# Tuning a nanobody against a type III secretion protein

The target, a type III secretion protein from Burkholderiales: MSSNQNPVLQSLRSLTKKFDASTDGIADFQRRQTNGEQPDPEEFTRLLSQQSVTHSAMNAQFSLLQKPLKTVLNETR

The starting nanobody, numbered sequentially along its chain: QVKLEESGGGLVQAGGSLRLSCAASERTFNLLAVAWFRQAPGAEREFVAVINADGGITYYADSVKGRFTISRDNAKVTVYLQMNNLKREDTAVYFCAVPRLDLGGPSPRYRTYWGQGTQVTVSS

Co-folded model of the target and the binder:
Amino acid sequence: MSSNQNPVLQSLRSLTKKFDASTDGIADFQRRQTNGEQPDPEEFTRLLSQQSVTHSAMNAQFSLLQKPLKTVLNETR
Amino acid sequence: QVKLEESGGGLVQAGGSLRLSCAASERTFNLLAVAWFRQAPGAEREFVAVINADGGITYYADSVKGRFTISRDNAKVTVYLQMNNLKREDTAVYFCAVPRLDLGGPSPRYRTYWGQGTQVTVSS
Repeated sequence: MSSNQNPVLQSLRSLTKKFDASTDGIADFQRRQTNGEQPDPEEFTRLLSQQSVTHSAMNAQFSLLQKPLKTVLNETR
Repeated sequence: QVKLEESGGGLVQAGGSLRLSCAASERTFNLLAVAWFRQAPGAEREFVAVINADGGITYYADSVKGRFTISRDNAKVTVYLQMNNLKREDTAVYFCAVPRLDLGGPSPRYRTYWGQGTQVTVSS
């Protein structure tokens, strides 16, 4: 059974890993800022964008898991 | 392709105020953090402020804290920089910037996309 992997679940695992990495990077930036360090603001901007984009992608993938194809009469995705 | 247009620059007296706008053509802009940078003549480009997609996180350079406020209106696909108590050292071209994932190379990587810039000149 482990060899038959749902592509949506695989995508969600990958996106969750990216989301968590960006969240950790954001927390690290904020911690370094509070300590008086001068962390790289371009890196911070990238992490903020990655977090938002991966979160949006995760929501789209999660929606696919919740909707049986034949029972979604009026919605198309 | 995100296209960025800055506006709102001009000549202002020290102590005065300006509001810069960064407008985009594509609503995918609303998913991106947006930063303002500035570049004075003969200087390197300097970070000013950044706002995340929903506006819940902001961060400012020490030189502008308390004087500048970054905000966004996602219905208008626009980010703003309110600049108060302007000083002569604030004179610069101001750029808005977004990081986008670039798929054009052998592996995906983020690249910064810049607007054209808007001139802010602070006189005494």

All structures were modelled, and their binding effects were predicted rather than measured.

## 1. Leu101 to Ile

Swapping the nanobody's Leu101 to Ile was predicted to favor binding. In CDR3, leucine had made no consistent contact, whereas isoleucine settled against the target's Gln50 and Val53, probably because its branch sits closer to the backbone. Hydrogen bonds also appeared from the binder's Leu31 backbone and Tyr110 to target Ser52 and Gln50, respectively. This mutant became the baseline.

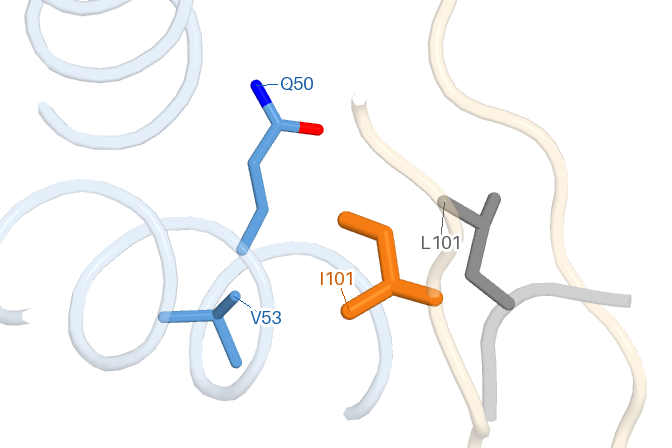
Leu101 to Ile near Gln50 and Val53, with the old side chain gray, the new one orange and target residues blue. The close-ups each come from a single predicted structure, whose polar contacts are dashed; some don't hold up in repeat predictions, and the text doesn't count them.

## 2. Ile57 to Glu

Ile57 to Glu was a large predicted setback. This CDR2 isoleucine had rested on the target's Phe44 and Leu48, and the mutant could not be placed reliably. A charged group probably gives up its water at too high a cost beside such greasy partners. Ile57 stayed.

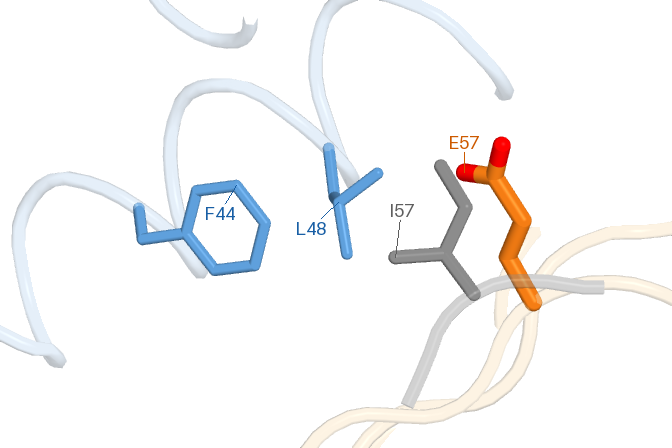
Ile57 to Glu beside target Phe44 and Leu48.

## 3. Asn52 to Val

With Asn52 to Val, expected affinity fell far below the baseline. Asparagine in CDR2 had touched the target's Leu48, but valine left the binding mode uncertain. A hydrophobic neighbor might seem to invite valine, so asparagine's shape or polarity may have been supporting the loop. The swap was dropped.

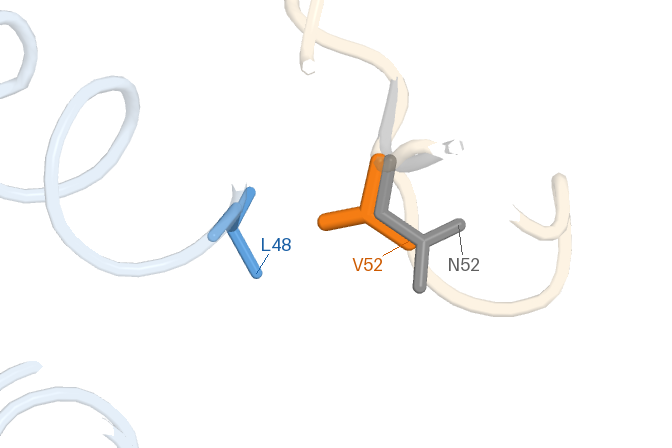
Ala-to-Val is not shown here; this is Asn52 to Val near target Leu48, laid onto the earlier pose.

## 4. Ala53 to Thr

The prediction for Ala53 to Thr was strongly unfavorable. Both residues only grazed the target's Ser52 from CDR2. Elsewhere, binder Pro99 gained contact with target Ser49, while binder Ala33 lost target Thr45. These small shifts did not explain so large a drop, and alanine was kept.

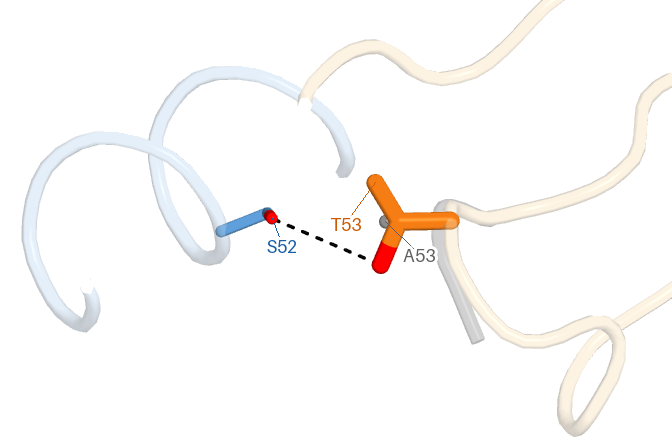
Ala53 to Thr next to target Ser52.

## 5. Leu32 to Phe

Leu32 to Phe came out neutral in the modelling. The CDR1 leucine had skimmed the target's Ser49, Ser52 and Val53. The larger ring pressed against Ser49 and Val53, and the binder's Pro99 gained a backbone hydrogen bond to that serine. More contact brought no clear benefit, so the baseline stood.

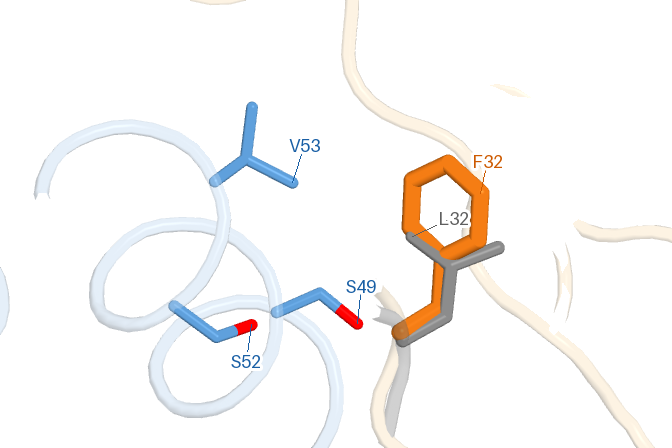
Leu32 to Phe among target Ser49, Ser52 and Val53.

## 6. Leu103 to Gln

Predicted affinity was lower for Leu103 to Gln. This CDR3 leucine had lain against the target's Val53 and Thr54, with its backbone hydrogen-bonded to target Lys18. Glutamine held none of these consistently, suggesting that the nonpolar side chain helped seat the loop. Leucine remained.

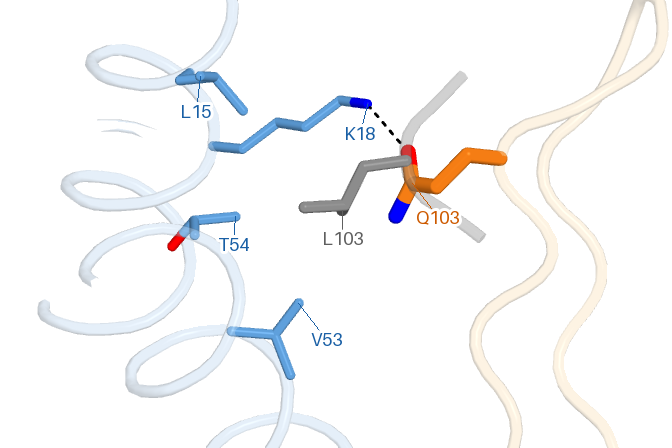
Leu103 to Gln with target Leu15, Lys18, Val53 and Thr54.

## 7. Tyr59 to His

Tyr59 to His was judged very unfavorable for modelled binding. From CDR2, tyrosine had contacted the target's Phe29, Gln33 and Phe44, and hydrogen-bonded to Gln33. Histidine gave no dependable complex, perhaps because its smaller, polar ring suited the phenylalanines poorly. It was not adopted.

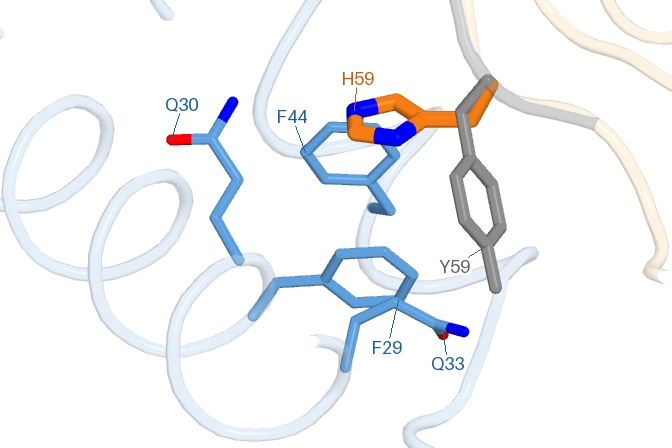
Tyr59 to His, overlaid on the earlier pose, near target Phe29, Gln30, Gln33 and Phe44.

## 8. Pro99 to Ile

Pro99 to Ile was a predicted improvement. Both residues met the target's Thr45 and Arg46 from CDR3. Meanwhile, binder Ala33 lost its packing with target Thr45 and Ser49, and binder Tyr110 lost its hydrogen bond to target Gln50. The contacts therefore did not explain the gain, though removing proline may have relaxed the loop. Ile99 joined Ile101 in the baseline.

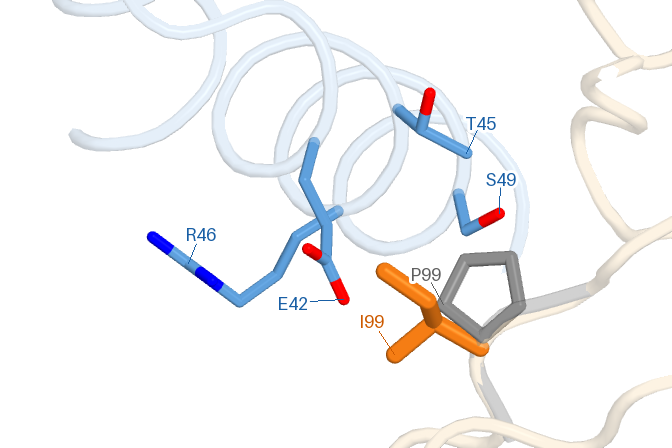
Pro99 to Ile beside target Glu42, Thr45, Arg46 and Ser49.

## 9. Ala33 to Leu

Ala33 to Leu left computed affinity far below the baseline. This CDR1 alanine had nestled against the target's Leu48, with a backbone hydrogen bond to target Ser49. Leucine yielded no convincing arrangement, probably because such a close approach to the helix leaves little room. Alanine stayed.

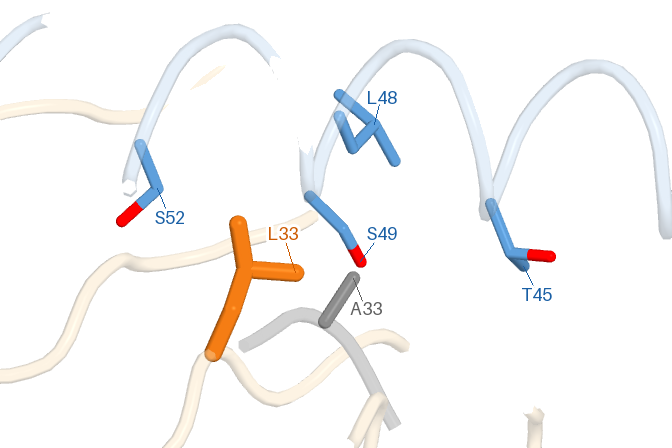
Ala33 to Leu facing target Thr45, Leu48, Ser49 and Ser52.

## 10. Leu103 to Tyr

For Leu103 to Tyr, the predicted effect was unfavorable. Tyrosine leaned on the target's Lys18 but gave up leucine's backbone bond to it and the contacts with Val53 and Thr54. The binder's Gly105 and Pro108 also lost hold of Lys18, although its Tyr110 gained a hydrogen bond to target Arg46. Like glutamine, tyrosine seemed a poor fit for a spot suited to a compact aliphatic group, and it was discarded.

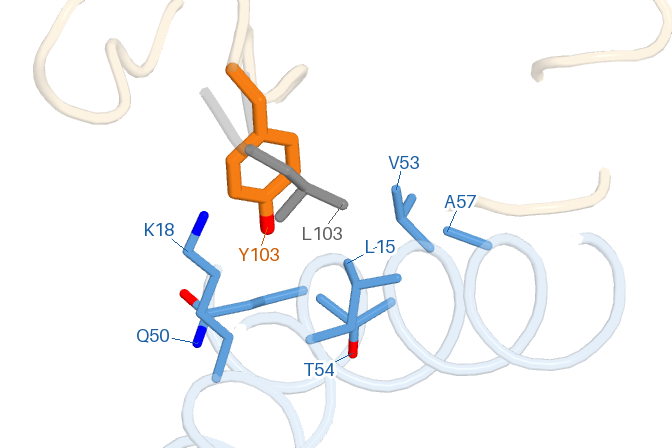
Leu103 to Tyr amid target Leu15, Lys18, Gln50, Val53, Thr54 and Ala57.

## 11. Ala33 to Pro

Ala33 to Pro amounted to a major setback in the prediction. Proline touched the target's Leu48 and Ser49, but alanine's backbone hydrogen bond to Ser49 vanished. Proline has no amide hydrogen to donate, which may explain the damage. Contacts also shifted elsewhere, with gains at binder Tyr59, Ile101 and Tyr110 and losses at Leu31 and Pro108. The baseline held.

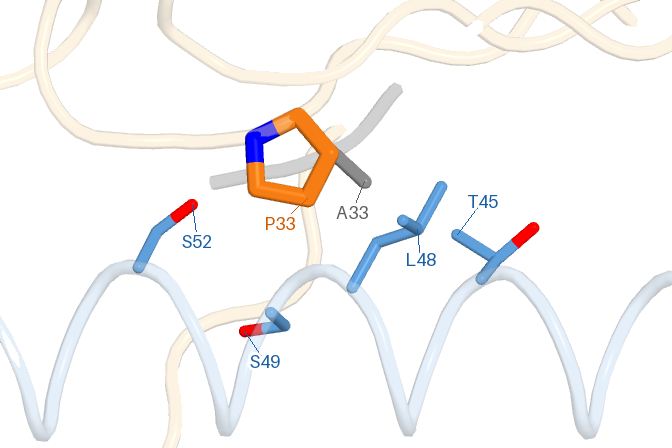
Ala33 to Pro near target Thr45, Leu48, Ser49 and Ser52.

## 12. Tyr59 to Leu, Pro106 to Gln and Pro108 to Val

Together, Tyr59 to Leu, Pro106 to Gln and Pro108 to Val raised predicted affinity. Leu59 kept tyrosine's contacts with the target's Phe29, Gln33 and Phe44, suggesting that this site needed hydrophobic bulk more than an aromatic ring. In CDR3, Gln106 merely brushed target Lys18 and Val108 met target Lys18 and Gln50, just as the prolines had. Binder Ile101 gained contact with target Arg46 and Val53. No single swap could be credited, and all three entered the baseline.

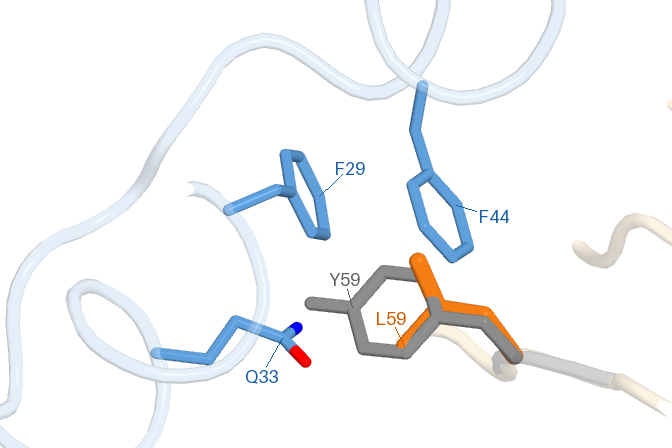
Tyr59 to Leu beside target Phe29, Gln33 and Phe44.

## 13. Ile99 to His

Ile99 to His was predicted to leave binding about the same. Histidine preserved the contacts with the target's Glu42, Thr45 and Arg46, a polar patch that apparently accepted either chemistry. Binder Val50 lost target Leu48, and binder Ile101 lost target Arg46. Isoleucine was retained.

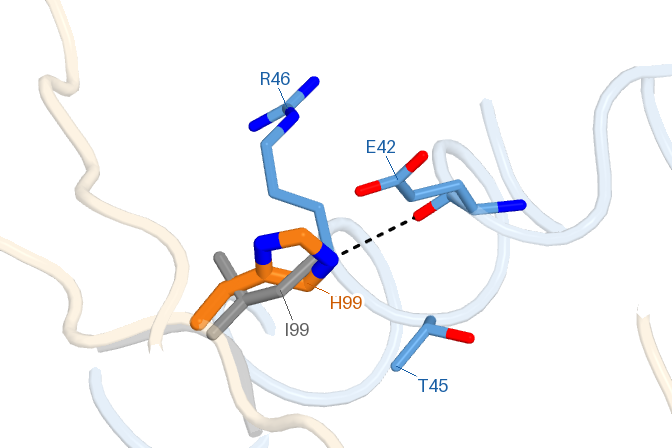
Ile99 to His with target Glu42, Thr45 and Arg46.

## 14. Leu31 to Asn

Leu31 to Asn proved a neutral change in the models. In CDR1, leucine had touched the target's Ser56 and made a backbone hydrogen bond to target Ser52. Asparagine kept that bond, contacted Ser52 and Val53, and hydrogen-bonded to Ser56. Polar bonding may simply have replaced nonpolar contact, and Leu31 stayed.

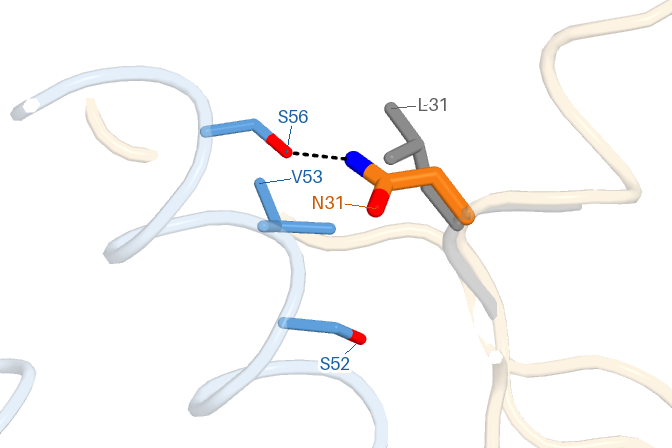
Leu31 to Asn alongside target Ser52, Val53 and Ser56.

## 15. Leu31 to Ile

Expected affinity dropped sharply with Leu31 to Ile. Where leucine had engaged the target's Ser52 and Ser56, its isomer produced no trustworthy placement. Leucine and asparagine both branch farther from the backbone than isoleucine, so early branching may have crowded the loop. The swap was rejected.

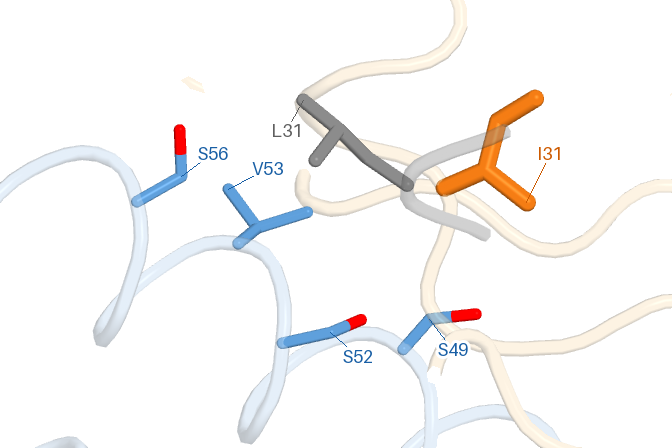
Leu31 to Ile, superimposed on the earlier pose, near target Ser49, Ser52, Val53 and Ser56.

## 16. Ala33 to Phe, Leu59 to Pro and Tyr110 to Trp

Combining Ala33 to Phe, Leu59 to Pro and Tyr110 to Trp was predicted to be highly unfavorable. The original residues had engaged the target's Leu48 and Ser49, its patch around Phe44, and its Arg46, respectively. The mutant had no reliable binding mode. Crowding at position 33 would fit the leucine result there, but the blame could not be apportioned. None was kept.

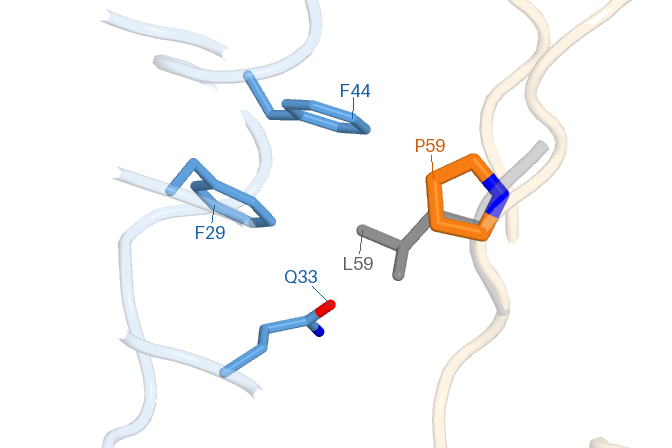
Leu59 to Pro, laid onto the earlier pose, by target Phe29, Gln33 and Phe44.

## What this target wants

The best design came from mutant 12 and carried Leu59, Ile99, Ile101, Gln106 and Val108. It had a confidently modelled interface and was predicted to bind far better than the starting nanobody.

Its sequence: QVKLEESGGGLVQAGGSLRLSCAASERTFNLLAVAWFRQAPGAEREFVAVINADGGITLYADSVKGRFTISRDNAKVTVYLQMNNLKREDTAVYFCAVIRIDLGGQSVRYRTYWGQGTQVTVSS

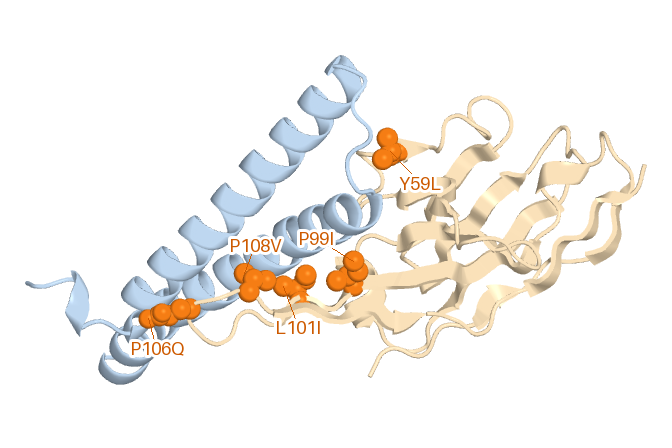
The final complex, with the target pale blue, the binder pale orange and side chains changed from the start as orange spheres.

The predictions favor hydrophobic cover for the target's Phe29, Phe44 and Leu48, supplied by the binder's Val50, Ile57 and Leu59. Framework Phe37 and Phe47, never varied, meet target Glu42 and Pro41.

In CDR3, they favor aliphatic side chains: Ile101 against target Gln50 and Val53, and Leu103 against target Leu15, Val53 and Thr54. Position 99 takes isoleucine or histidine, with Val108 and Tyr110 adding contact nearby. Backbone hydrogen bonds tie binder Leu31 to target Ser52, binder Ala33 to target Ser49, and binder Leu103 and Gly105 to target Lys18.

The models also favor keeping the binder's Ala33, Asn52 and Ala53. They argue against bulk or proline at 33, valine at 52, threonine at 53, isoleucine at 31, negative charge at 57, histidine at 59, and glutamine or tyrosine at 103.